Designing an antibody Fv against a YolD-like protein

The target, a YolD-like protein: MENQSWGTPKIEGRGMVKWQPFASLPEQFIGISEMINDLNKVPKPIVSEDMWEQIERGLIHSMQTHEEILISYYRDGLIHDMYINVQHIEPMLKTIYCTDAFGLNTEFKFDELINMY

The starting Fv: VH: QVQLVQSGAEVKKPGASVKVSCKASGYNFTVYLYNWVRQAPGQGLEWMGLIDFHTGETNYAQKLQGRVTMTTDTSTSTAYMELRSLRSDDTAVYYCAREDLPQGLAYWGQGTLVTVSS VL: DIQMTQSPSSLSASVGDRVTITCKASQNIDELDGWYQQKPGKAPKRLIYSSSVLASGVPSRFSGSGSGTEFTLTISNLQPEDFATYYCQQDHSNTYTFGQGTKLEIK

Here is the predicted structure of the unmutated complex.
């Protein structure tokens, strides 16, 4: 959806905007949002070998049982949580193919995973 | 703890084939890549290829394409590497190593010496 | 194929020294798979993975760093058991590559 880019009409190259009366508001919101994100950015967590083993066991369990699991991942300087169902693990691409809570396809590189709950 | 135990040393003649086994023991959750690495006497490590243990999908070193076949037997937790048309410069210690993603080659077998001589 | 070039190919050092071994990739690989230590007659042992993460059981005097094309292994306060051959490895491409090795000898 367009939560971060409200594009009717859209500004070319940035992909978000409202009508002209609201042009300055979207631009101010984007700038403020980027400042807040920069303030919240953290270094990538170091994941212990024990945690990797736990993550792997959870991924395999989800794939085998078709149960939803909660993971934490690091992307763009931020830590995120997401419920996923693991569909396929492709070790040669170092990629995990999943569906999210809405059933939409998503994927993660192994090195993005930092925790499993 | 995972331990990788390889088959014993072999002596072969040029033109023969060799098949080295690598059996994992201990507790084993297996969505892993098994790598084969060899080392000629006095030389460095040479990567030969890898195999996805469950699917059997492989990637081989370009130098060895056509001469190497890697397989697995999931019921016995064993990986195999077969090298055909042996030459004297295939004399080496052959290692299996299990790749635990994303942690690299975490477990290594003890090595199997293959000697190719006339 | 991605070539990994280690330097130096050998070095001599004394117990207590600090040494640095470098590994250069022929193209950008983002992160190095890791560093491996091998003693004569033994299988290699993983020291470092993901460029800089210390493997379990490895003394903290070992450290790794670098990104892109240039990576280093640093060994501080050398101990007698650290005299071995060291290899870097890349797993960025479908075909993995080891560096040629660096032999660390006692002076």
């Amino acid at each position: 959806m367009e939560n971060q880019s409200w594009g009717t009409p859209k500004i070319e190259g940035r992909g978000m905007v409202k009508w002209q009366p609201f042009a300055s508001l979207p631009e101010q919101f984007i700038g403020i949002s980027e400042m807040i994100n920069d303030l919240n950015k953290v270094p990538k967590p170091i994941v212990s070998e024990d945690m990797w083993e736990q993550i792997e066991r959870g991924l395999i369990h989800s794939m085998q049982t078709h149960e939803e699991i909660l993971i934490s991942y690091y992307r763009d300087g931020l830590i995120h949580d997401m419920y996923i169902n693991v569909q396929h693990i492709e070790p040669m691409l170092k990629t995990i193919y999943c569906t999210d809570a809405f059933g939409l396809n998503t994927e993660f590189k192994f090195d993005e995973l930092i925790n499993m709950y | 703890q995972v331990q990788l135990v390889q088959s014993g040393a072999e002596v072969k003649k040029p033109g023969a084939s060799v098949k080295v086994s690598c059996k994992a023991s201990g507790y084993n959750f297996t969505v892993y890549l098994y790598n084969w690495v060899r080392q000629a006497p006095g030389q460095g490590l040479e990567w030969m290829g890898l195999i996805d243990f469950h699917t059997g999908e492989t990637n081989y070193a370009q130098k060895l394409q056509g001469r190497v076949t890697m397989t697995t037997d999931t019921s016995t937790s064993t990986a195999y590497m077969e090298l055909r048309s042996l030459r004297s410069d295939d004399t080496a210690v052959y290692y299996c190593a299990r790749e635990d993603l994303p942690q690299g080659l975490a477990y290594w077998g003890q090595g199997t010496l293959v000697t190719v001589s006339s | 194929d991605i070539q990994m070039t280690q330097s130096p190919s050998s070095l001599s050092a004394s117990v207590g020294d600090r040494v640095t071994i470098t590994c250069k990739a022929s193209q950008n690989i983002d992160e190095l798979d890791g560093w491996y230590q091998q003693k004569p007659g033994k299988a290699p042992k993983r020291l470092i993975y993901s460029s800089s993460v210390l493997a379990s059981g490895v003394p903290s005097r070992f450290s790794g760093s670098g990104s892109g094309t240039e990576f280093t292994l640093t060994i501080s306060n050398l101990q007698p058991e650290d005299f071995a051959t060291y290899y870097c490895q890349q797993d960025h491409s479908n075909t993995y590559t080891f560096g040629q090795g660096t032999k660390l000898e006692i002076k």

Binder residues are marked HC (heavy chain) or LC (light chain), and unmarked residues belong to the target. Numbering is sequential along each chain, not by an antibody scheme.

The site includes a helical stretch bearing Glu49, Trp52, Glu53, Glu56 and Ile60, along with the nonpolar Pro91, Met92 and Phe110 and the charged Glu90 and Lys94. Every structure and binding outcome here is computed, not measured. Each variant is compared with the current lead, initially the starting Fv.

Q: Is HC Tyr32Phe worth making?

A: Not for binding; no change is expected. Neither ring makes a steady target contact.

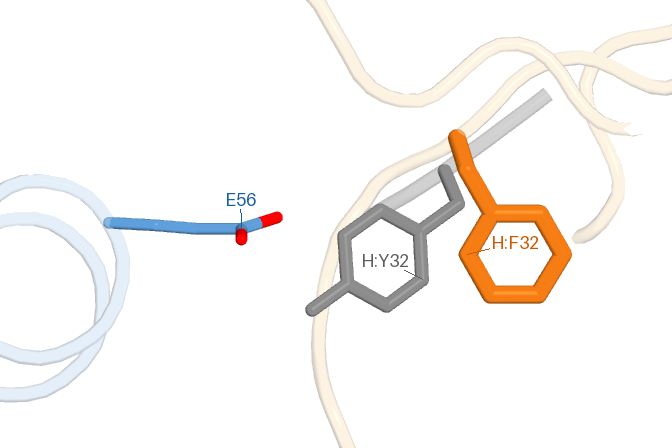
HC Tyr32Phe near Glu56, with the old side chain gray, the new one orange and the target blue. Only one of the repeated predictions is pictured each time, with dashes for its possible hydrogen bonds; the discussion ignores those that don't recur across predictions.

Q: Does predicted binding rise after HC Leu101Ile + LC Tyr96Arg?

A: No, it falls. HC Ile101 keeps leucine's contacts, but Lys94 loses its hydrogen bond with LC Tyr96 and its salt bridge with HC Glu99. Putting a positive charge near that lysine may be the cost, though neither mutation is tested alone.

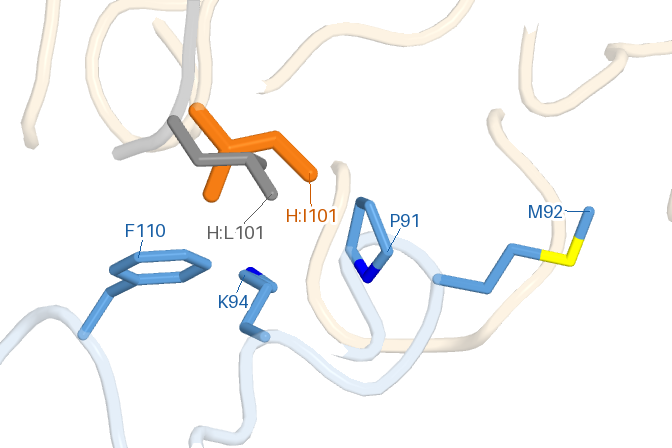
HC Leu101Ile with Pro91, Met92, Lys94 and Phe110.

Q: Tighter or looser binding after HC Asp52Thr?

A: Neither, really, by prediction. Threonine removes a negative charge close to Glu90 and rests against Pro91 and Met92, which suggests that the repulsion costs little.

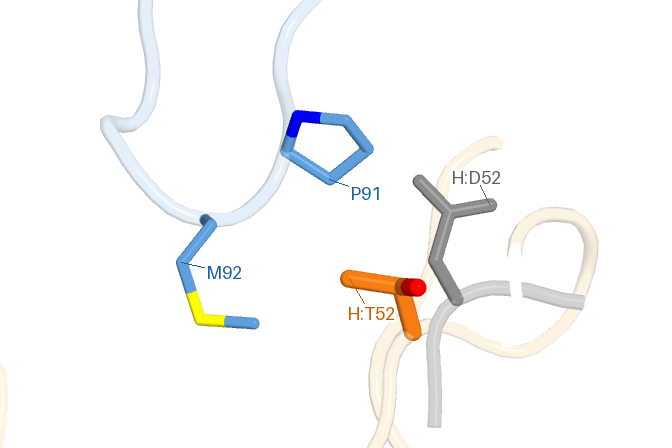
HC Asp52Thr with Pro91 and Met92.

Q: Is binding expected to get better or worse with HC Phe29Trp + HC Asn59Ser?

A: Most likely neither. The larger ring trades Arg57 for Ile60 and Gln64, while the short serine only grazes Met92, where asparagine packed.

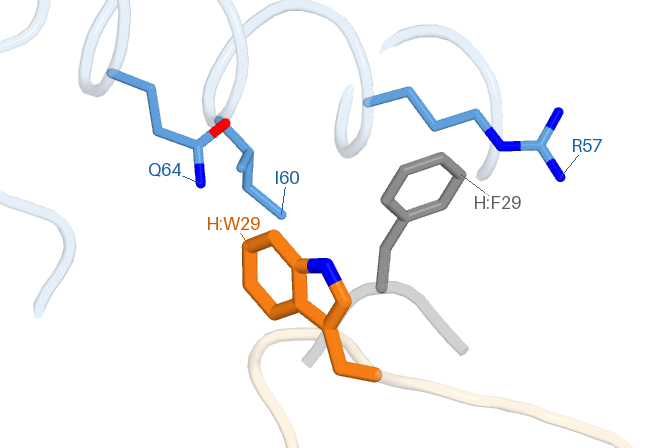
HC Phe29Trp with Arg57, Ile60 and Gln64.

Q: In the model, does HC Asp52Glu + HC Leu101Ala tighten or loosen the complex?

A: It loosens it. HC Glu52 reaches Pro91 but still holds a negative charge near Glu90. HC Ala101 keeps Phe110 and gains a backbone hydrogen bond to Trp52, yet gives up Pro91 and Lys94. Its methyl group may be too small to replace leucine's packing.

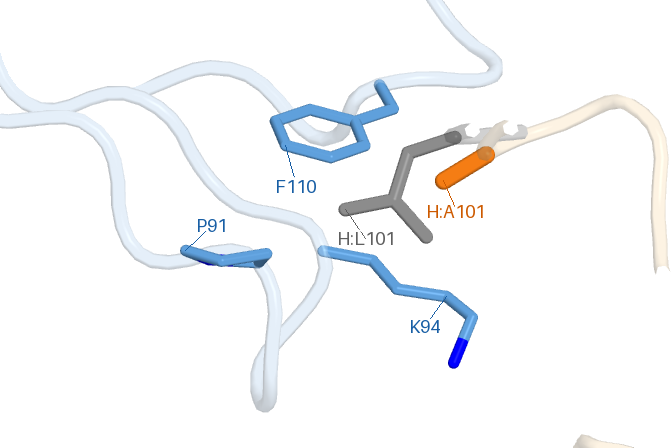
HC Leu101Ala with Pro91, Lys94 and Phe110.

Q: Is HC Leu33Gly + HC Leu50Arg + LC Ser56Gly worth making?

A: Probably not; binding is predicted to fall steeply. In the current lead, both leucines cover Met92, HC Leu33 also meets Pro91, and the serine contacts Glu49. The variant cannot be placed reliably on the target, so lost nonpolar packing is only a guess at the cause.

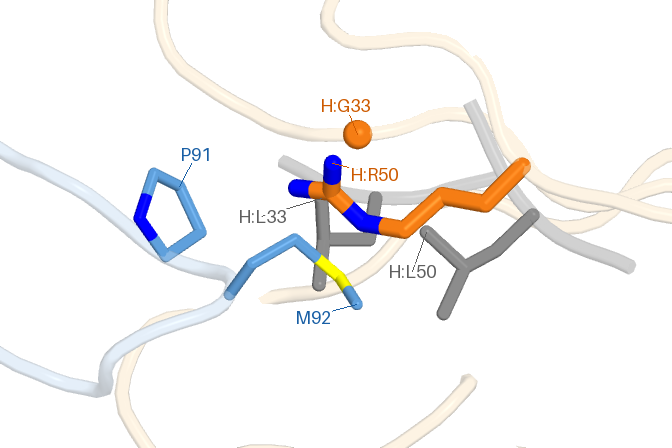
HC Leu50Arg + HC Leu33Gly with Pro91 and Met92.

Q: Does predicted binding rise after HC Leu101His?

A: No, it falls. Histidine keeps Phe110 and forms hydrogen bonds to Asp111 and, through the backbone, Trp52, but leaves Pro91 and Lys94. The new polar contacts apparently do not repay the loss of aliphatic packing.

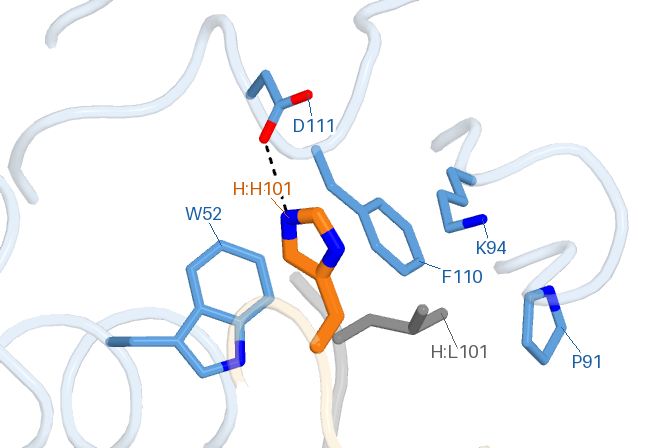
HC Leu101His with Trp52, Pro91, Lys94, Phe110 and Asp111.

Q: Tighter or looser binding after LC Ala55Leu?

A: Looser, by prediction. Alanine brushes Glu49, whereas leucine brushes Ile46. LC Tyr49 gains contact with Trp52, but LC Arg46 loses its salt bridge to Glu49 and HC Leu101 leaves Lys94. The added bulk seems to shift the wider interface.

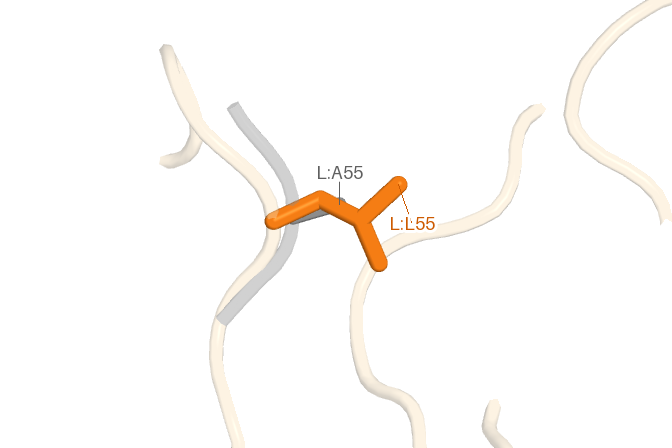
LC Ala55Leu, with the old binder laid onto the new pose and no target residue close enough to draw.

Q: Is binding expected to get better or worse with HC Gln103Ile?

A: Better, most likely, and this becomes the current lead. Both side chains lie against Glu49 and Trp52, but a branched hydrocarbon probably suits the indole ring better than an amide does. LC Tyr49 also gains a hydrogen bond to the Glu49 backbone, and LC Val53 meets Ile46.

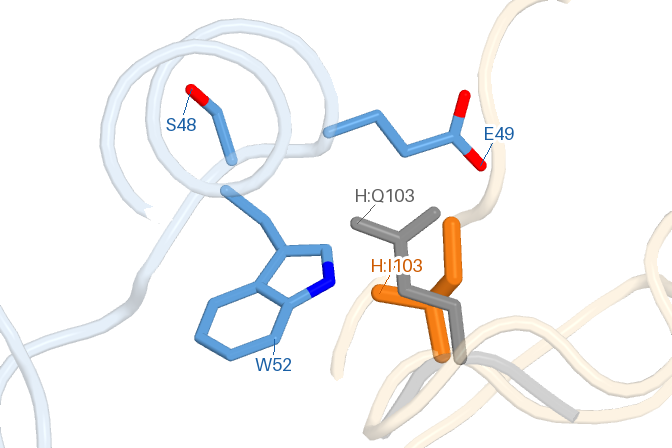
HC Gln103Ile with Ser48, Glu49 and Trp52.

Q: In the model, does HC Leu101Ile + LC Ala55Glu + LC Ser56Thr tighten or loosen the complex?

A: It loosens it greatly. HC Ile101 preserves leucine's contacts, so suspicion falls on the light chain. LC Glu55 brings a like charge close to Glu49, which loses both its backbone hydrogen bond with LC 56 and its salt bridge with LC Arg46. The mutations' shares cannot be separated.

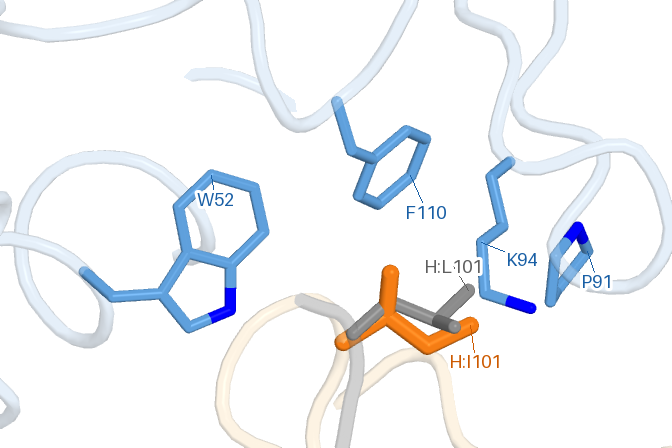
HC Leu101Ile with Trp52, Pro91, Lys94 and Phe110.

Q: Is HC Tyr32Phe + HC Asp52His + LC Tyr96Val worth making?

A: Probably not; a large drop in binding is predicted. In the current lead, HC Tyr32 hydrogen-bonds to Glu56 and LC Tyr96 to Lys94. Both bonds disappear, which may outweigh histidine's new contact with Pro91 and a new salt bridge from LC Asp33 to Lys94.

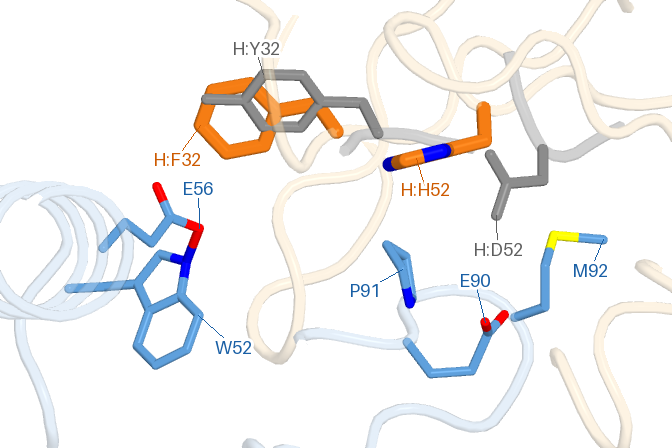
HC Asp52His + HC Tyr32Phe with Trp52, Glu56, Glu90, Pro91 and Met92.

Q: Does predicted binding rise after HC Tyr32Arg + HC Thr58Met?

A: No, it stays flat. Arginine gives up tyrosine's hold on Glu56 without finding a steady partner, methionine skims Met92 as threonine did, and HC Pro102 picks up Asp111. The tyrosine's hydrogen bond appears dispensable in this setting.

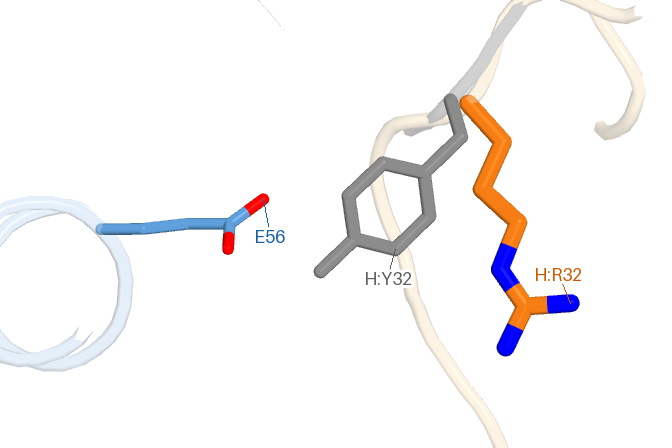
HC Tyr32Arg with Glu56.

Q: Tighter or looser binding after HC Asn28Gly + HC Glu57Met + LC Asp91Glu?

A: Tighter, by prediction, and all three are carried forward. Methionine removes a negative charge near Glu90, while glycine only brushes Ile60. LC Glu91, one carbon longer than aspartate, forms a salt bridge with Lys94, which lets go of HC Glu99 and LC Tyr96. Met92 loses HC Leu50 but gains packing and a backbone hydrogen bond from LC Asn94. Better charge pairing is a plausible cause, though no mutation is isolated.

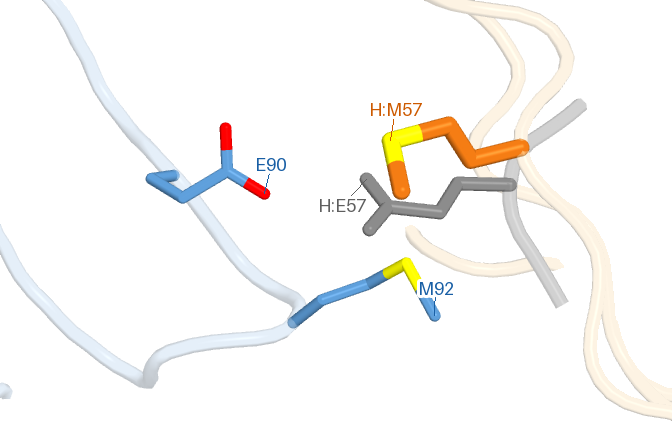
HC Glu57Met with Glu90 and Met92.

Q: Is binding expected to get better or worse with HC Pro102Ala?

A: Better, most likely, so it joins the current lead. Alanine sits against Trp52 as proline did. Its neighbor HC Leu101 leaves Lys94 for Ile89 and Glu56, making a backbone hydrogen bond to the latter. Removing proline's rigid ring may let the loop settle more closely.

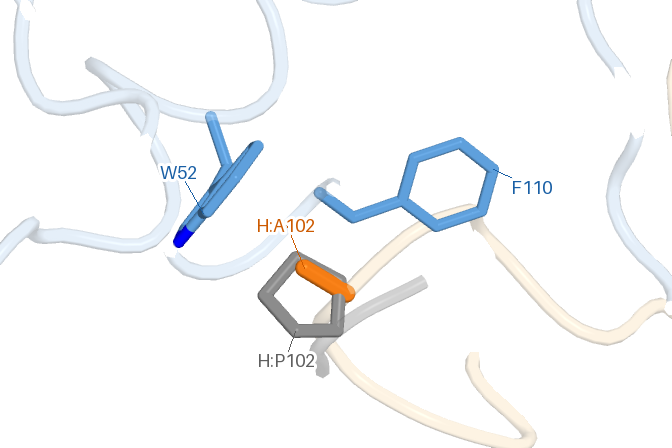
HC Pro102Ala with Trp52 and Phe110.

Q: In the model, does HC Asp100Gln + LC Ala55Asp tighten or loosen the complex?

A: It tightens it, and both are kept. Neutral glutamine replaces an acid near Glu56 and hydrogen-bonds to Glu49 and Glu53. HC Arg98 gains a salt bridge to Glu56, and HC Tyr27 a hydrogen bond to His61. LC Asp55 presses against the like-charged Glu49, which loses its LC Arg46 salt bridge and its backbone bond with LC Ser56. Those two contacts thus look expendable, perhaps because the gains around HC 100 outweigh them, although neither mutation is tested alone.

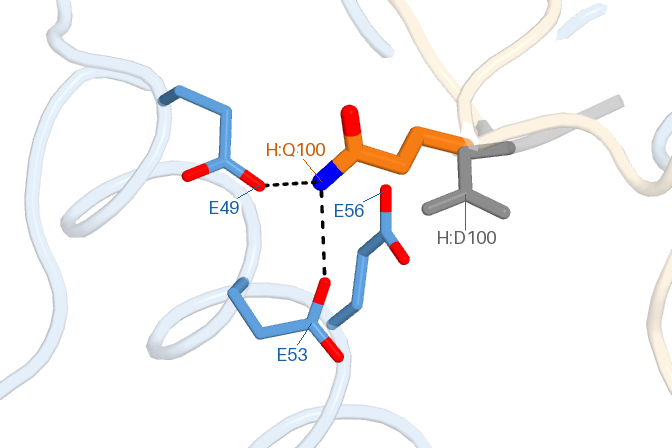
HC Asp100Gln with Glu49, Glu53 and Glu56.

Q: Is HC Asp52His worth making?

A: Not for binding; no change is expected. Histidine removes the acid near Glu90 and touches Pro91. As with threonine, relieving this repulsion seems to matter little.

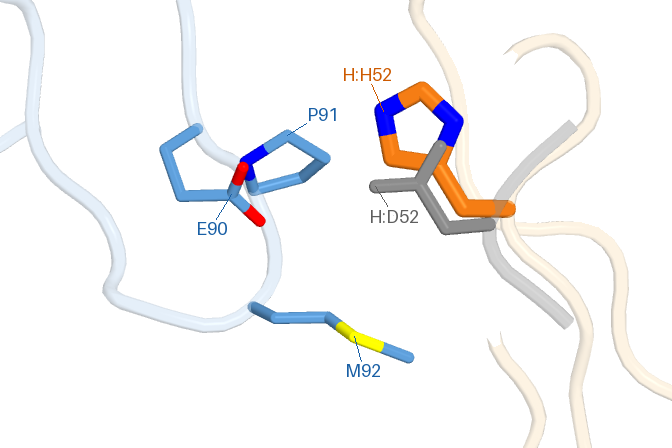
HC Asp52His with Glu90, Pro91 and Met92.

Q: Does predicted binding rise after HC Tyr32Lys + HC Leu33Phe + LC Tyr49Phe?

A: No, it falls. HC Lys32 swaps a hydrogen bond to Glu56 for a salt bridge but leaves Ile60, while HC Phe33 keeps Pro91 and Met92. Lacking a hydroxyl, LC Phe49 loses the bonds to the Val47 and Glu49 backbones, and HC Tyr27 also loses its bonds to His61 and Gln64. These losses probably outweigh the new ion pair.

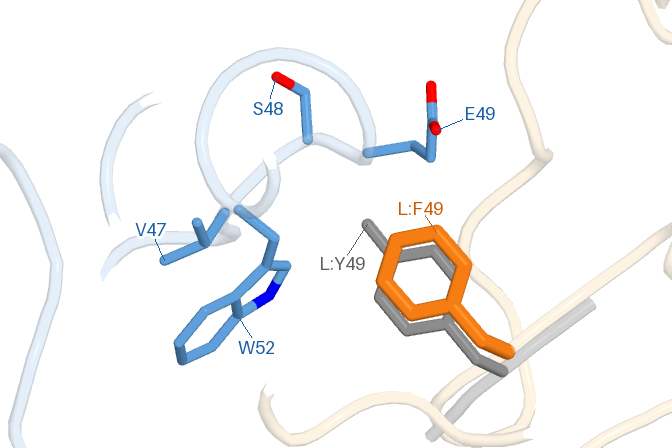
LC Tyr49Phe with Val47, Ser48, Glu49 and Trp52.

The best design carries HC Asn28Gly + HC Glu57Met + HC Asp100Gln + HC Pro102Ala + HC Gln103Ile + LC Ala55Asp + LC Asp91Glu. It is predicted to bind far better than the start, with a confidently modelled interface.

Its sequence: VH: QVQLVQSGAEVKKPGASVKVSCKASGYGFTVYLYNWVRQAPGQGLEWMGLIDFHTGMTNYAQKLQGRVTMTTDTSTSTAYMELRSLRSDDTAVYYCAREQLAIGLAYWGQGTLVTVSS VL: DIQMTQSPSSLSASVGDRVTITCKASQNIDELDGWYQQKPGKAPKRLIYSSSVLDSGVPSRFSGSGSGTEFTLTISNLQPEDFATYYCQQEHSNTYTFGQGTKLEIK

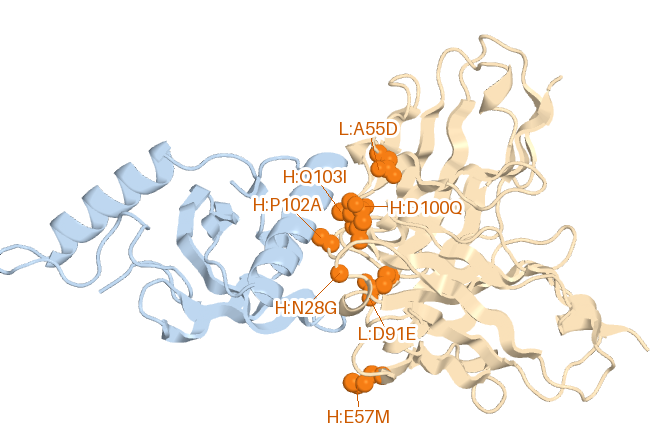
The whole final complex, with the target pale blue, the binder pale orange and side chains that differ from the start as orange spheres.

For this target, the predictions favor a third heavy-chain loop that matches both the acids and the aromatic rings. That means a neutral hydrogen-bond donor at HC 100 facing Glu49 and Glu53, HC Arg98 paired with Glu56, leucine at HC 101 against Ile89 and Phe110, and small HC Ala102 and branched HC Ile103 against Trp52. Around that loop, they favor nonpolar side chains at HC 33 and HC 57 over Met92, an acid at LC 91 long enough to reach Lys94, and hydrogen-bonding tyrosines at HC 27 and LC 49.

They argue against histidine at HC 101 and leucine at LC 55. Less certainly, since these come in combinations, they disfavor alanine at HC 101, glutamate at LC 55, stripping the leucines that cover Met92, and replacing LC Tyr49 or LC Tyr96. Removing a like charge is not always enough: at HC 52, it brings no predicted gain.